# Reading a nanobody interface, substitution by substitution

The target is a polymerase nucleotidyl transferase domain-containing protein from Chlamydiota, possibly just one domain of it: MLLKSASKILKQHKEELAEQGGRSLAIFGSVARNESTSKSDVDILIDFDSKRGVFAFVGLKSYLENLLDCNIDLVTKDALHPALKSKILCEAENVF

The starting binder is a nanobody (VHH): QVQLVESGGGLVQAGASLRLSCAASGSISDYSYNFMGWYRQAPGKQRELVAAIIAADDIPNYADSVKGRFTISRDRAKNMVYLQMNSLKPEDTAVYYCNFYGIYYARTYQSWGQGTQVTVSS

The predicted pose of the binder on its target:
């Protein structure tokens, strides 16, 4: 999955993602670095409304996997390890 | 890596109770965000989340179809998760799978047990 393709698809579905608790969304990892292969997962950093609960989180992950037709590593901003925060935020491509 | 083993399934009549157990091996506390839960899959249907518990707060979450009948709980010291299933209905017949989801650094990890059969006869 190319960065521009993933970003375009996700932007087109911004309102649905927001309705499921995604307040902001960025792509990071190998896709953001243009190093992805056909077997690469898509790494997504999300500002997720934790008050929505686990069912909403699981639903959002499934929605993204169906939308992009690939495996998604869905990482919440709060769960990102502090040692990686600046590196990941620097490389991340903000979608919305 | 987290490995999961379920137990407690069986054949019961409608209205009965069962308690499922899930033993986790590995350090769950290493994961900054994680939850454990139970999925179920009936024949010819998609696997569905039934109940989950967030490790940080022990806050339970339930599918509407099981609210008030099922209770998820956790023993942190033993790395165990339980699903108490009361007032069982034939519609609850499925293979029940224990699930772990966790975030470590910037990657996600997911583990599944092998499943335990629950059969509820009328």
């Amino acid at each position: 999955m190319l960065l521009k393709s993933a970003s375009k698809i996700l932007k087109q579905h911004k309102e649905e993602l927001a309705e499921q608790g995604g307040r902001s969304l960025a792509i990071f990892g190998s896709v953001a670095r243009n190093e992805s292969t056909s077997k690469s997962d898509v790494d997504i950093l999300i500002d997720f409304d934790s008050k929505r609960g686990v069912f909403a989180f699981v639903g959002l992950k499934s929605y993204l996997e169906n939308l992009l037709d690939c495996n998604i590593d869905l990482v919440t901003k709060d769960a990102l390890h502090p040692a990686l925060k600046s590196k990941i935020l620097c490389e991340a491509e903000n979608v919305f | 890596q987290v490995q999961l083993v379920e137990s407690g399934g069986g054949l019961v009549q409608a209205g009965a109770s069962l308690r499922l157990s899930c033993a986790a091996s590995g350090s769950i506390s290493d994961y900054s965000y994680n939850f454990m839960g139970w999925y179920r899959q009936a024949p010819g249907k998609q696997r569905e989340l039934v109940a989950a518990i967030i490790a940080a707060d022990d806050i339970p979450n339930y599918a509407d179809s099981v609210k008030g009948r099922f209770t998820i709980s956790r023993d942190r010291a033993k790395n165990m998760v339980y699903l108490q299933m009361n007032s069982l209905k034939p519609e609850d017949t499925a293979v029940y799978y224990c699930n772990f989801y966790g975030i470590y650094y910037a990657r996600t990890y997911q583990s599944w047990g092998q499943g335990t059969q629950v059969t509820v006869s009328s």

The site on the target spans helical residues (V54, F55, F57, V58, K61, A79, L84, I88), a strand (D73 to T76) and loop residues (F28, G53, L80, H81). The binder's CDR1, CDR2 and neighboring framework cover the hydrophobic patch from V54 to V58, while its CDR3 runs along the strand toward H81. Residues are numbered sequentially along each chain, not by an antibody scheme.

All structures and binding changes here are computational predictions, not measurements. Each variant is built from, and compared with, the best design so far.

## 1. Y105N and T108L

Both substitutions are in CDR3. Binder Y105 rests against target H81 and L84 and makes a backbone-to-backbone hydrogen bond with H81. Binder T108 hydrogen-bonds to target D73 and lies against D73 and L74.

The variant ranks far worse and is dropped. The binder shifts, N105 only grazes target L84, and L108 meets target D73 and V75 without a hydrogen bond. Leucine has no hydroxyl to offer a carboxylate, which may matter, but either substitution could be responsible.

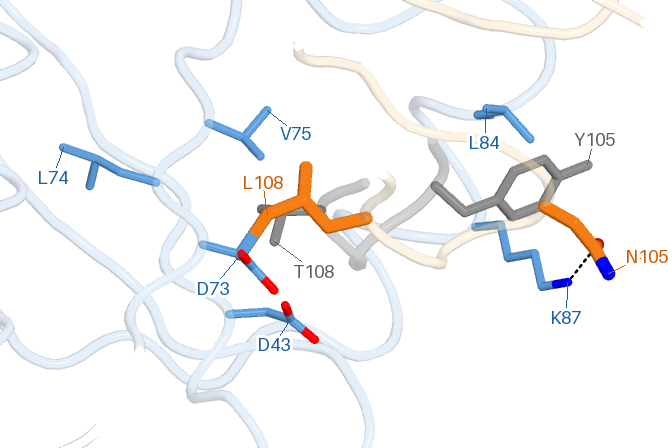
T108L and Y105N near target D73, V75 and L84, with the old binder laid onto the new pose, old side chains in gray, new ones in orange and target residues in blue. These views use one predicted model apiece and draw its polar contacts as dashes; the discussion ignores those that don't recur across predictions.

## 2. I103L and Y105R

In CDR3, I103 sits against target V75 and A79, and Y105 against target H81 and L84.

This pair ranks worse and is not kept. L103 retains V75 but loses A79, while R105 loses the backbone bond to H81 and hardly reaches L84. Leucine's different branching or arginine's charge could each disturb the loop on this mostly nonpolar surface.

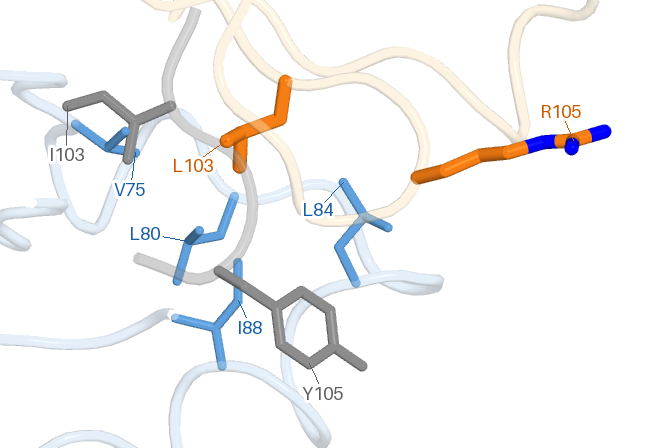
I103L and Y105R near target V75, L80, L84 and I88, with the old binder laid onto the new pose.

## 3. S32I

S32, in CDR1, touches target A79 and hydrogen-bonds to its backbone.

Isoleucine is expected to hurt, so serine stays. I32 still touches A79 but cannot make the side-chain hydrogen bond, and binder Y105 also loses its backbone bond to target H81. The small hydroxyl probably helps seat both loops.

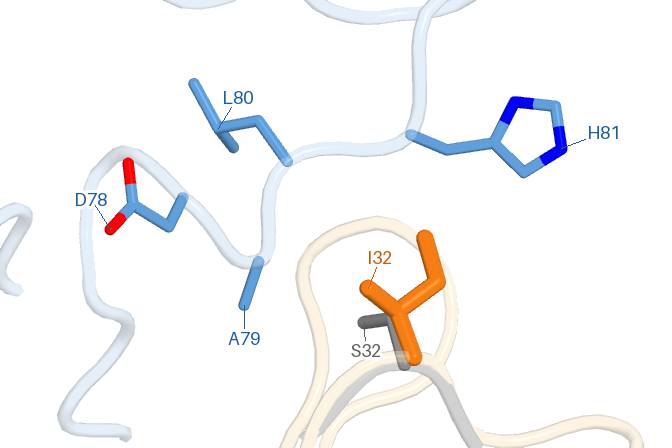
S32I beside target D78, A79, L80 and H81.

## 4. Y105G

This substitution removes the CDR3 ring that lies on target H81 and L84.

The ranking is essentially unchanged, and the starting design remains the best so far. G105 keeps the backbone bond to H81, and binder A106 picks up a contact with target I88. The backbone here seems to matter more than the ring.

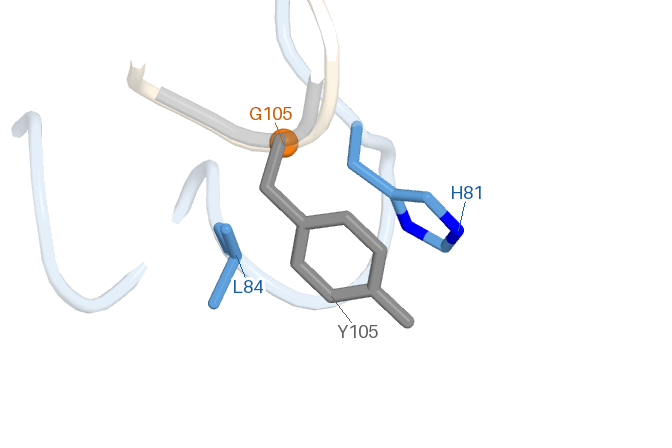
Y105G beside target H81 and L84.

## 5. Y101W and A106E

In CDR3, Y101 lies against target F57 and K61 and hydrogen-bonds to the backbone of target L74. A106 touches target F28.

Together the substitutions rank worse and are discarded. W101 adds target V58 but gives up the L74 bond. E106 reaches target L84 as well as F28, and binder R107 gains a salt bridge with target D41. However, binder F35 loses contact with target F57. Tryptophan may crowd its neighbor, or glutamate may be ill suited to hydrophobic surroundings. Extra contacts do not guarantee a better design.

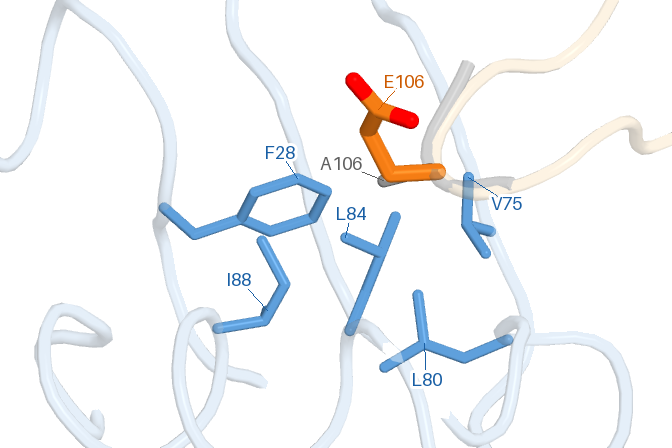
A106E among target F28, V75, L80, L84 and I88.

## 6. T108Y

Tyrosine replaces the CDR3 threonine that hydrogen-bonds to target D73 and touches L74.

The variant ranks far worse, and threonine stays. Y108 leans on target D73 and V75 with no hydrogen bond. Farther away, binder S32 lets go of target A79, and binder L49 of target V58. Bulk beside the strand probably pries other parts of the interface loose, which would also fit variant 1.

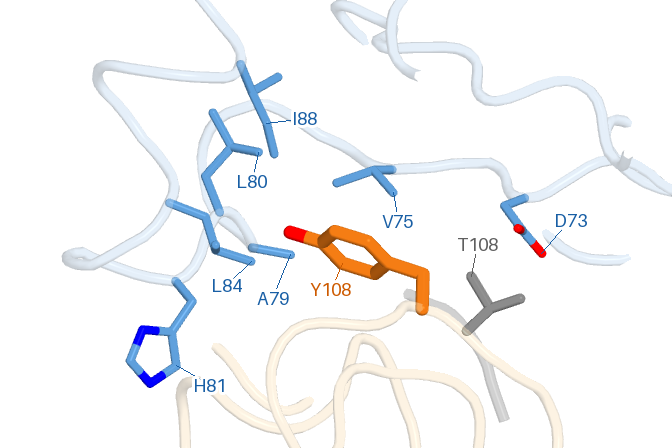
T108Y with target D73, V75, A79 and neighboring residues.

## 7. S32I and Y105F

S32 in CDR1 hydrogen-bonds to the backbone of target A79, and Y105 in CDR3 to the backbone of target H81.

The combination is expected to hurt and is set aside. I32 touches A79 and H81, and F105 still covers H81 and L84, but both hydrogen bonds are gone. S32I alone removes the same bonds, so it may be enough to explain this result.

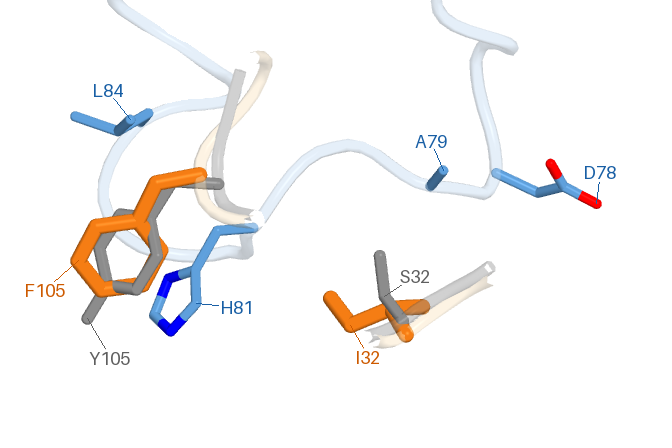
Y105F and S32I near target D78, A79, H81 and L84.

## 8. T108S

This substitution removes a methyl group from the CDR3 residue that bonds to target D73 and lies against D73 and L74.

It ranks better and becomes the best design so far. S108 hydrogen-bonds to D73 through both its side chain and its backbone, although the threonine's packing is lost. The smaller residue probably lets the loop settle into a better bonding geometry.

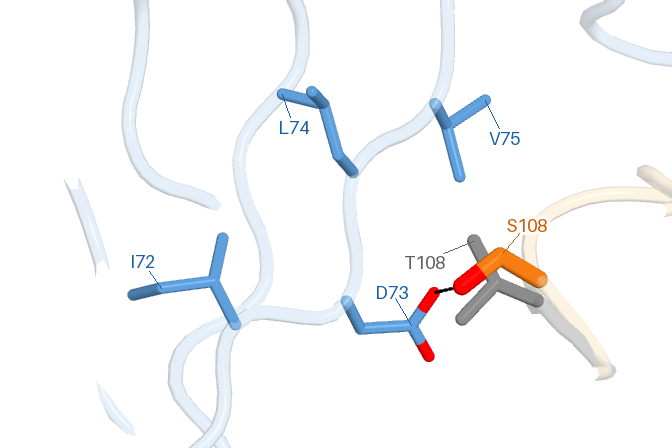
T108S beside target I72, D73, L74 and V75.

## 9. Y33F and Y101F

Y33, in CDR1, contacts target F57 in the starting design, but in the serine-bearing design it only brushes target A79. Y101, in CDR3, contacts target F57 and K61 and bonds to the backbone of L74.

Removing both hydroxyls is expected to help, and both substitutions are carried forward alongside T108S. F33 rests on F57, while F101 keeps F57 and K61 without the L74 bond. Plain rings may suit this patch because burying a hydroxyl costs its interactions with water. How the gain divides between the two is unknown.

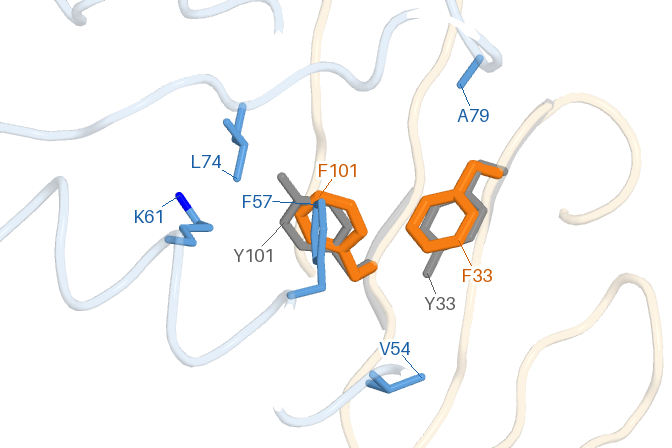
Y101F and Y33F near target V54, F57, K61, L74 and A79.

## 10. F33Y and S108D

F33 in CDR1 now lies on target F57, and S108 in CDR3 hydrogen-bonds to target D73.

This variant ranks far worse and is dropped. Its placement on the target is too uncertain for contacts to be read. Aspartate would face the like charge of D73, making repulsion a plausible cause, particularly as earlier designs dock with Y33. Still, the two substitutions are not tested separately.

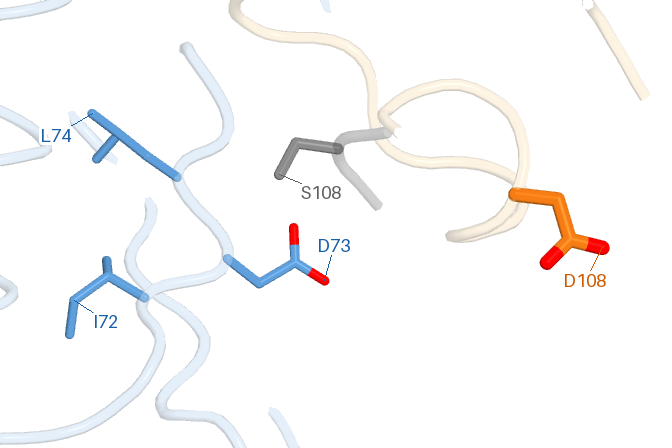
S108D near target I72, D73 and L74, with the variant laid onto the earlier design's pose.

## 11. Y105G

The CDR3 ring on target H81 and L84 is removed again, now from the design carrying F33, F101 and S108.

There is no clear change in ranking, and tyrosine stays. G105 again preserves the backbone bond to H81, supporting the idea that this side chain contributes little.

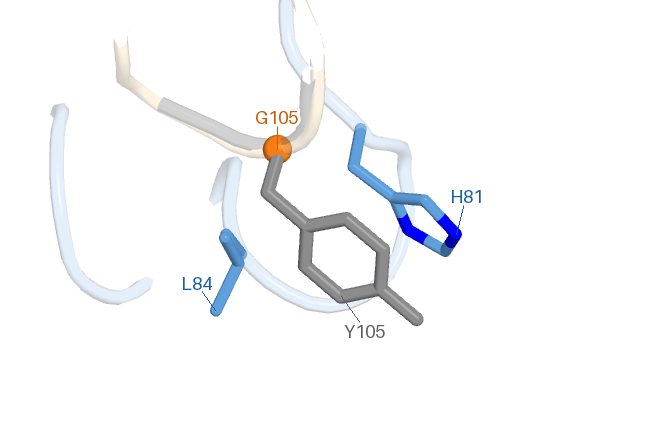
Y105G next to target H81 and L84.

## 12. P60T

P60, in CDR2, has no consistent contact with the target.

The variant ranks about level and is not adopted. T60 also stays clear of the target, although binder N61 loses its packing against target V54. Proline's rigidity appears unnecessary here.

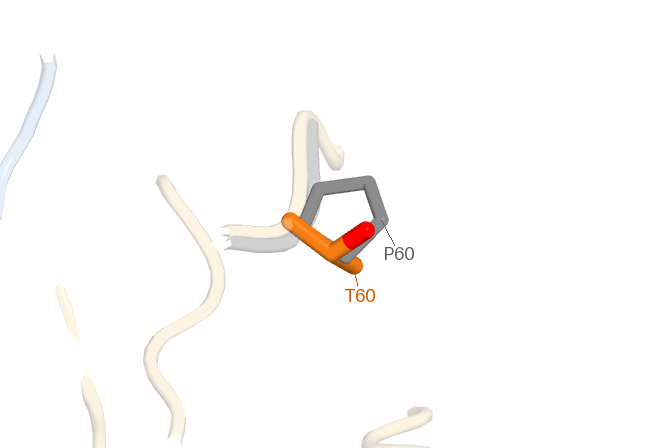
P60T, with no target residue close enough to be drawn.

## 13. Q110E

Q110, in CDR3, makes no lasting contact with the target.

Glutamate is expected neither to help nor to hurt, so glutamine remains. E110 finds no partner either, and its charge is probably left to the solvent.

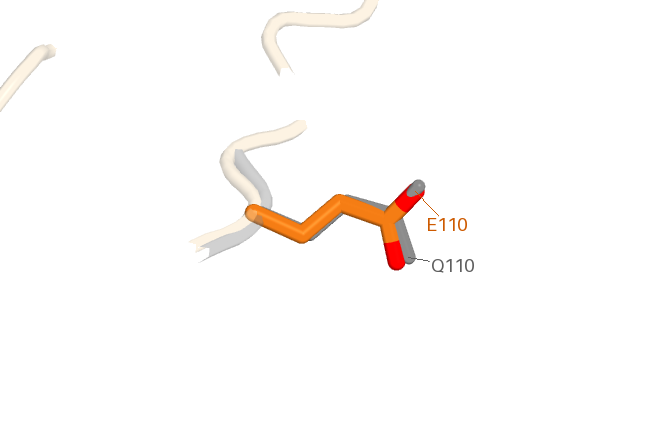
Q110E, with no target residue near enough to be shown.

## 14. F35M

F35, in CDR1, sits against target V54, F57 and V58.

Methionine ranks worse and is not kept. M35 holds both valines but loses F57. Binder A52 also leaves target V54, and binder N61 loses its bond to that residue's backbone. New contacts from binder Y39 to target V58 and binder S108 to the target L74 backbone do not compensate. A flat, rigid ring probably fills this space better than a flexible chain.

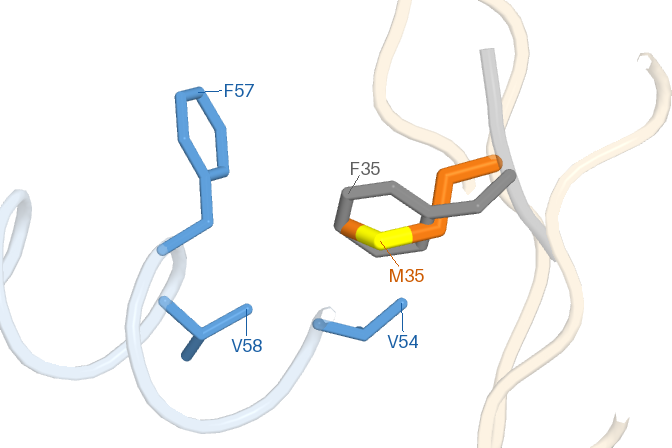
F35M against target V54, F57 and V58.

## 15. I54V

The binder's I54, in CDR2, touches the target's V54.

Shortening it leaves the ranking much the same, and isoleucine is retained. The new valine scarcely reaches target V54, and binder N61 loses both its packing and its hydrogen bond there. These contacts appear dispensable, which points to the lost F57 contact as the likelier problem in variant 14.

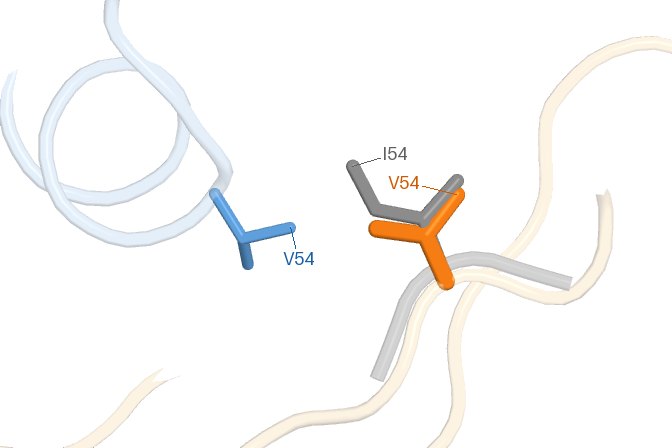
Binder I54V beside target V54.

## 16. F33I and Y105R

F33 in CDR1 contacts target F57, while Y105 in CDR3 covers target H81 and L84 and bonds to the H81 backbone.

The pair ranks far worse and is discarded. No reliable binding arrangement emerges, so contacts cannot explain the result. Losing the ring beside F57 may contribute, as may arginine, which also appears in the poorer variant 2.

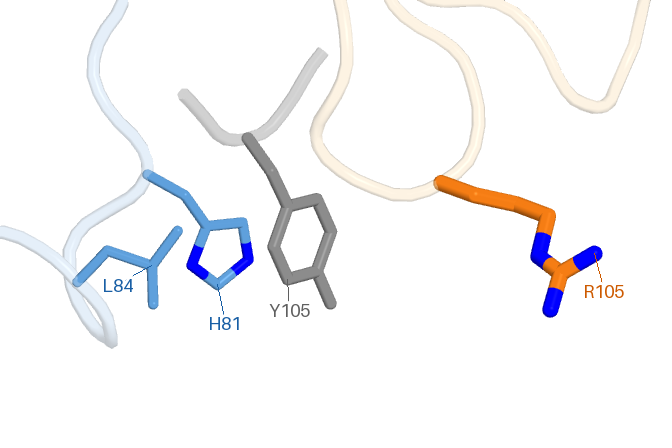
Y105R near target H81 and L84, with the variant laid onto the earlier design's pose.

## The final design

The best design overall is variant 9, carrying Y33F, Y101F and T108S: QVQLVESGGGLVQAGASLRLSCAASGSISDYSFNFMGWYRQAPGKQRELVAAIIAADDIPNYADSVKGRFTISRDRAKNMVYLQMNSLKPEDTAVYYCNFFGIYYARSYQSWGQGTQVTVSS

It ranks far better than the start, and its interface is predicted with confidence. In this model, binder R107 also forms a salt bridge with target D73, and binder A106 touches target I88.

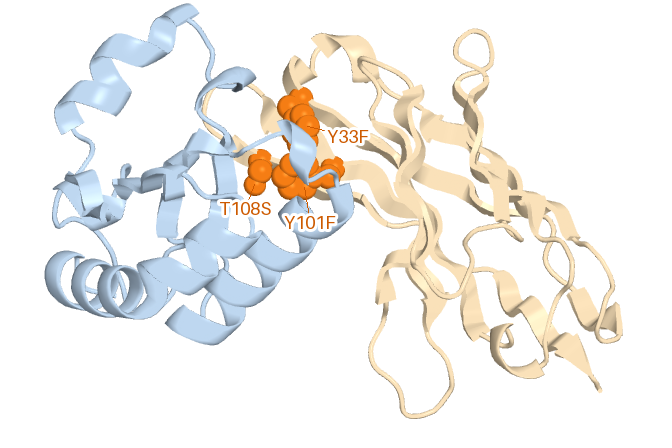
The whole final complex, with the target in pale blue, the binder in pale orange and side chains that differ from the start as orange spheres.

## What this target wants

The predictions favor aromatic rings around target F57, with phenylalanine at binder positions 33, 35 and 101, although the evidence for 33 and 101 comes from paired substitutions. Binder L49 and A63 extend this hydrophobic cover over target F55, and I103 covers target V75 and A79.

They also favor small hydrogen-bonding residues: serine at binder 108 for target D73, and serine at binder 32 for the target A79 backbone. At binder 105, the backbone bond to target H81 appears more important than the side chain. Binder positions 54, 60 and 110 tolerate the substitutions tried.

The predictions argue against bulk at binder 108, isoleucine at 32 and methionine at 35. Aspartate at 108, arginine or asparagine at 105, tryptophan at 101 and glutamate at 106 also warrant caution, though each is seen only alongside another substitution.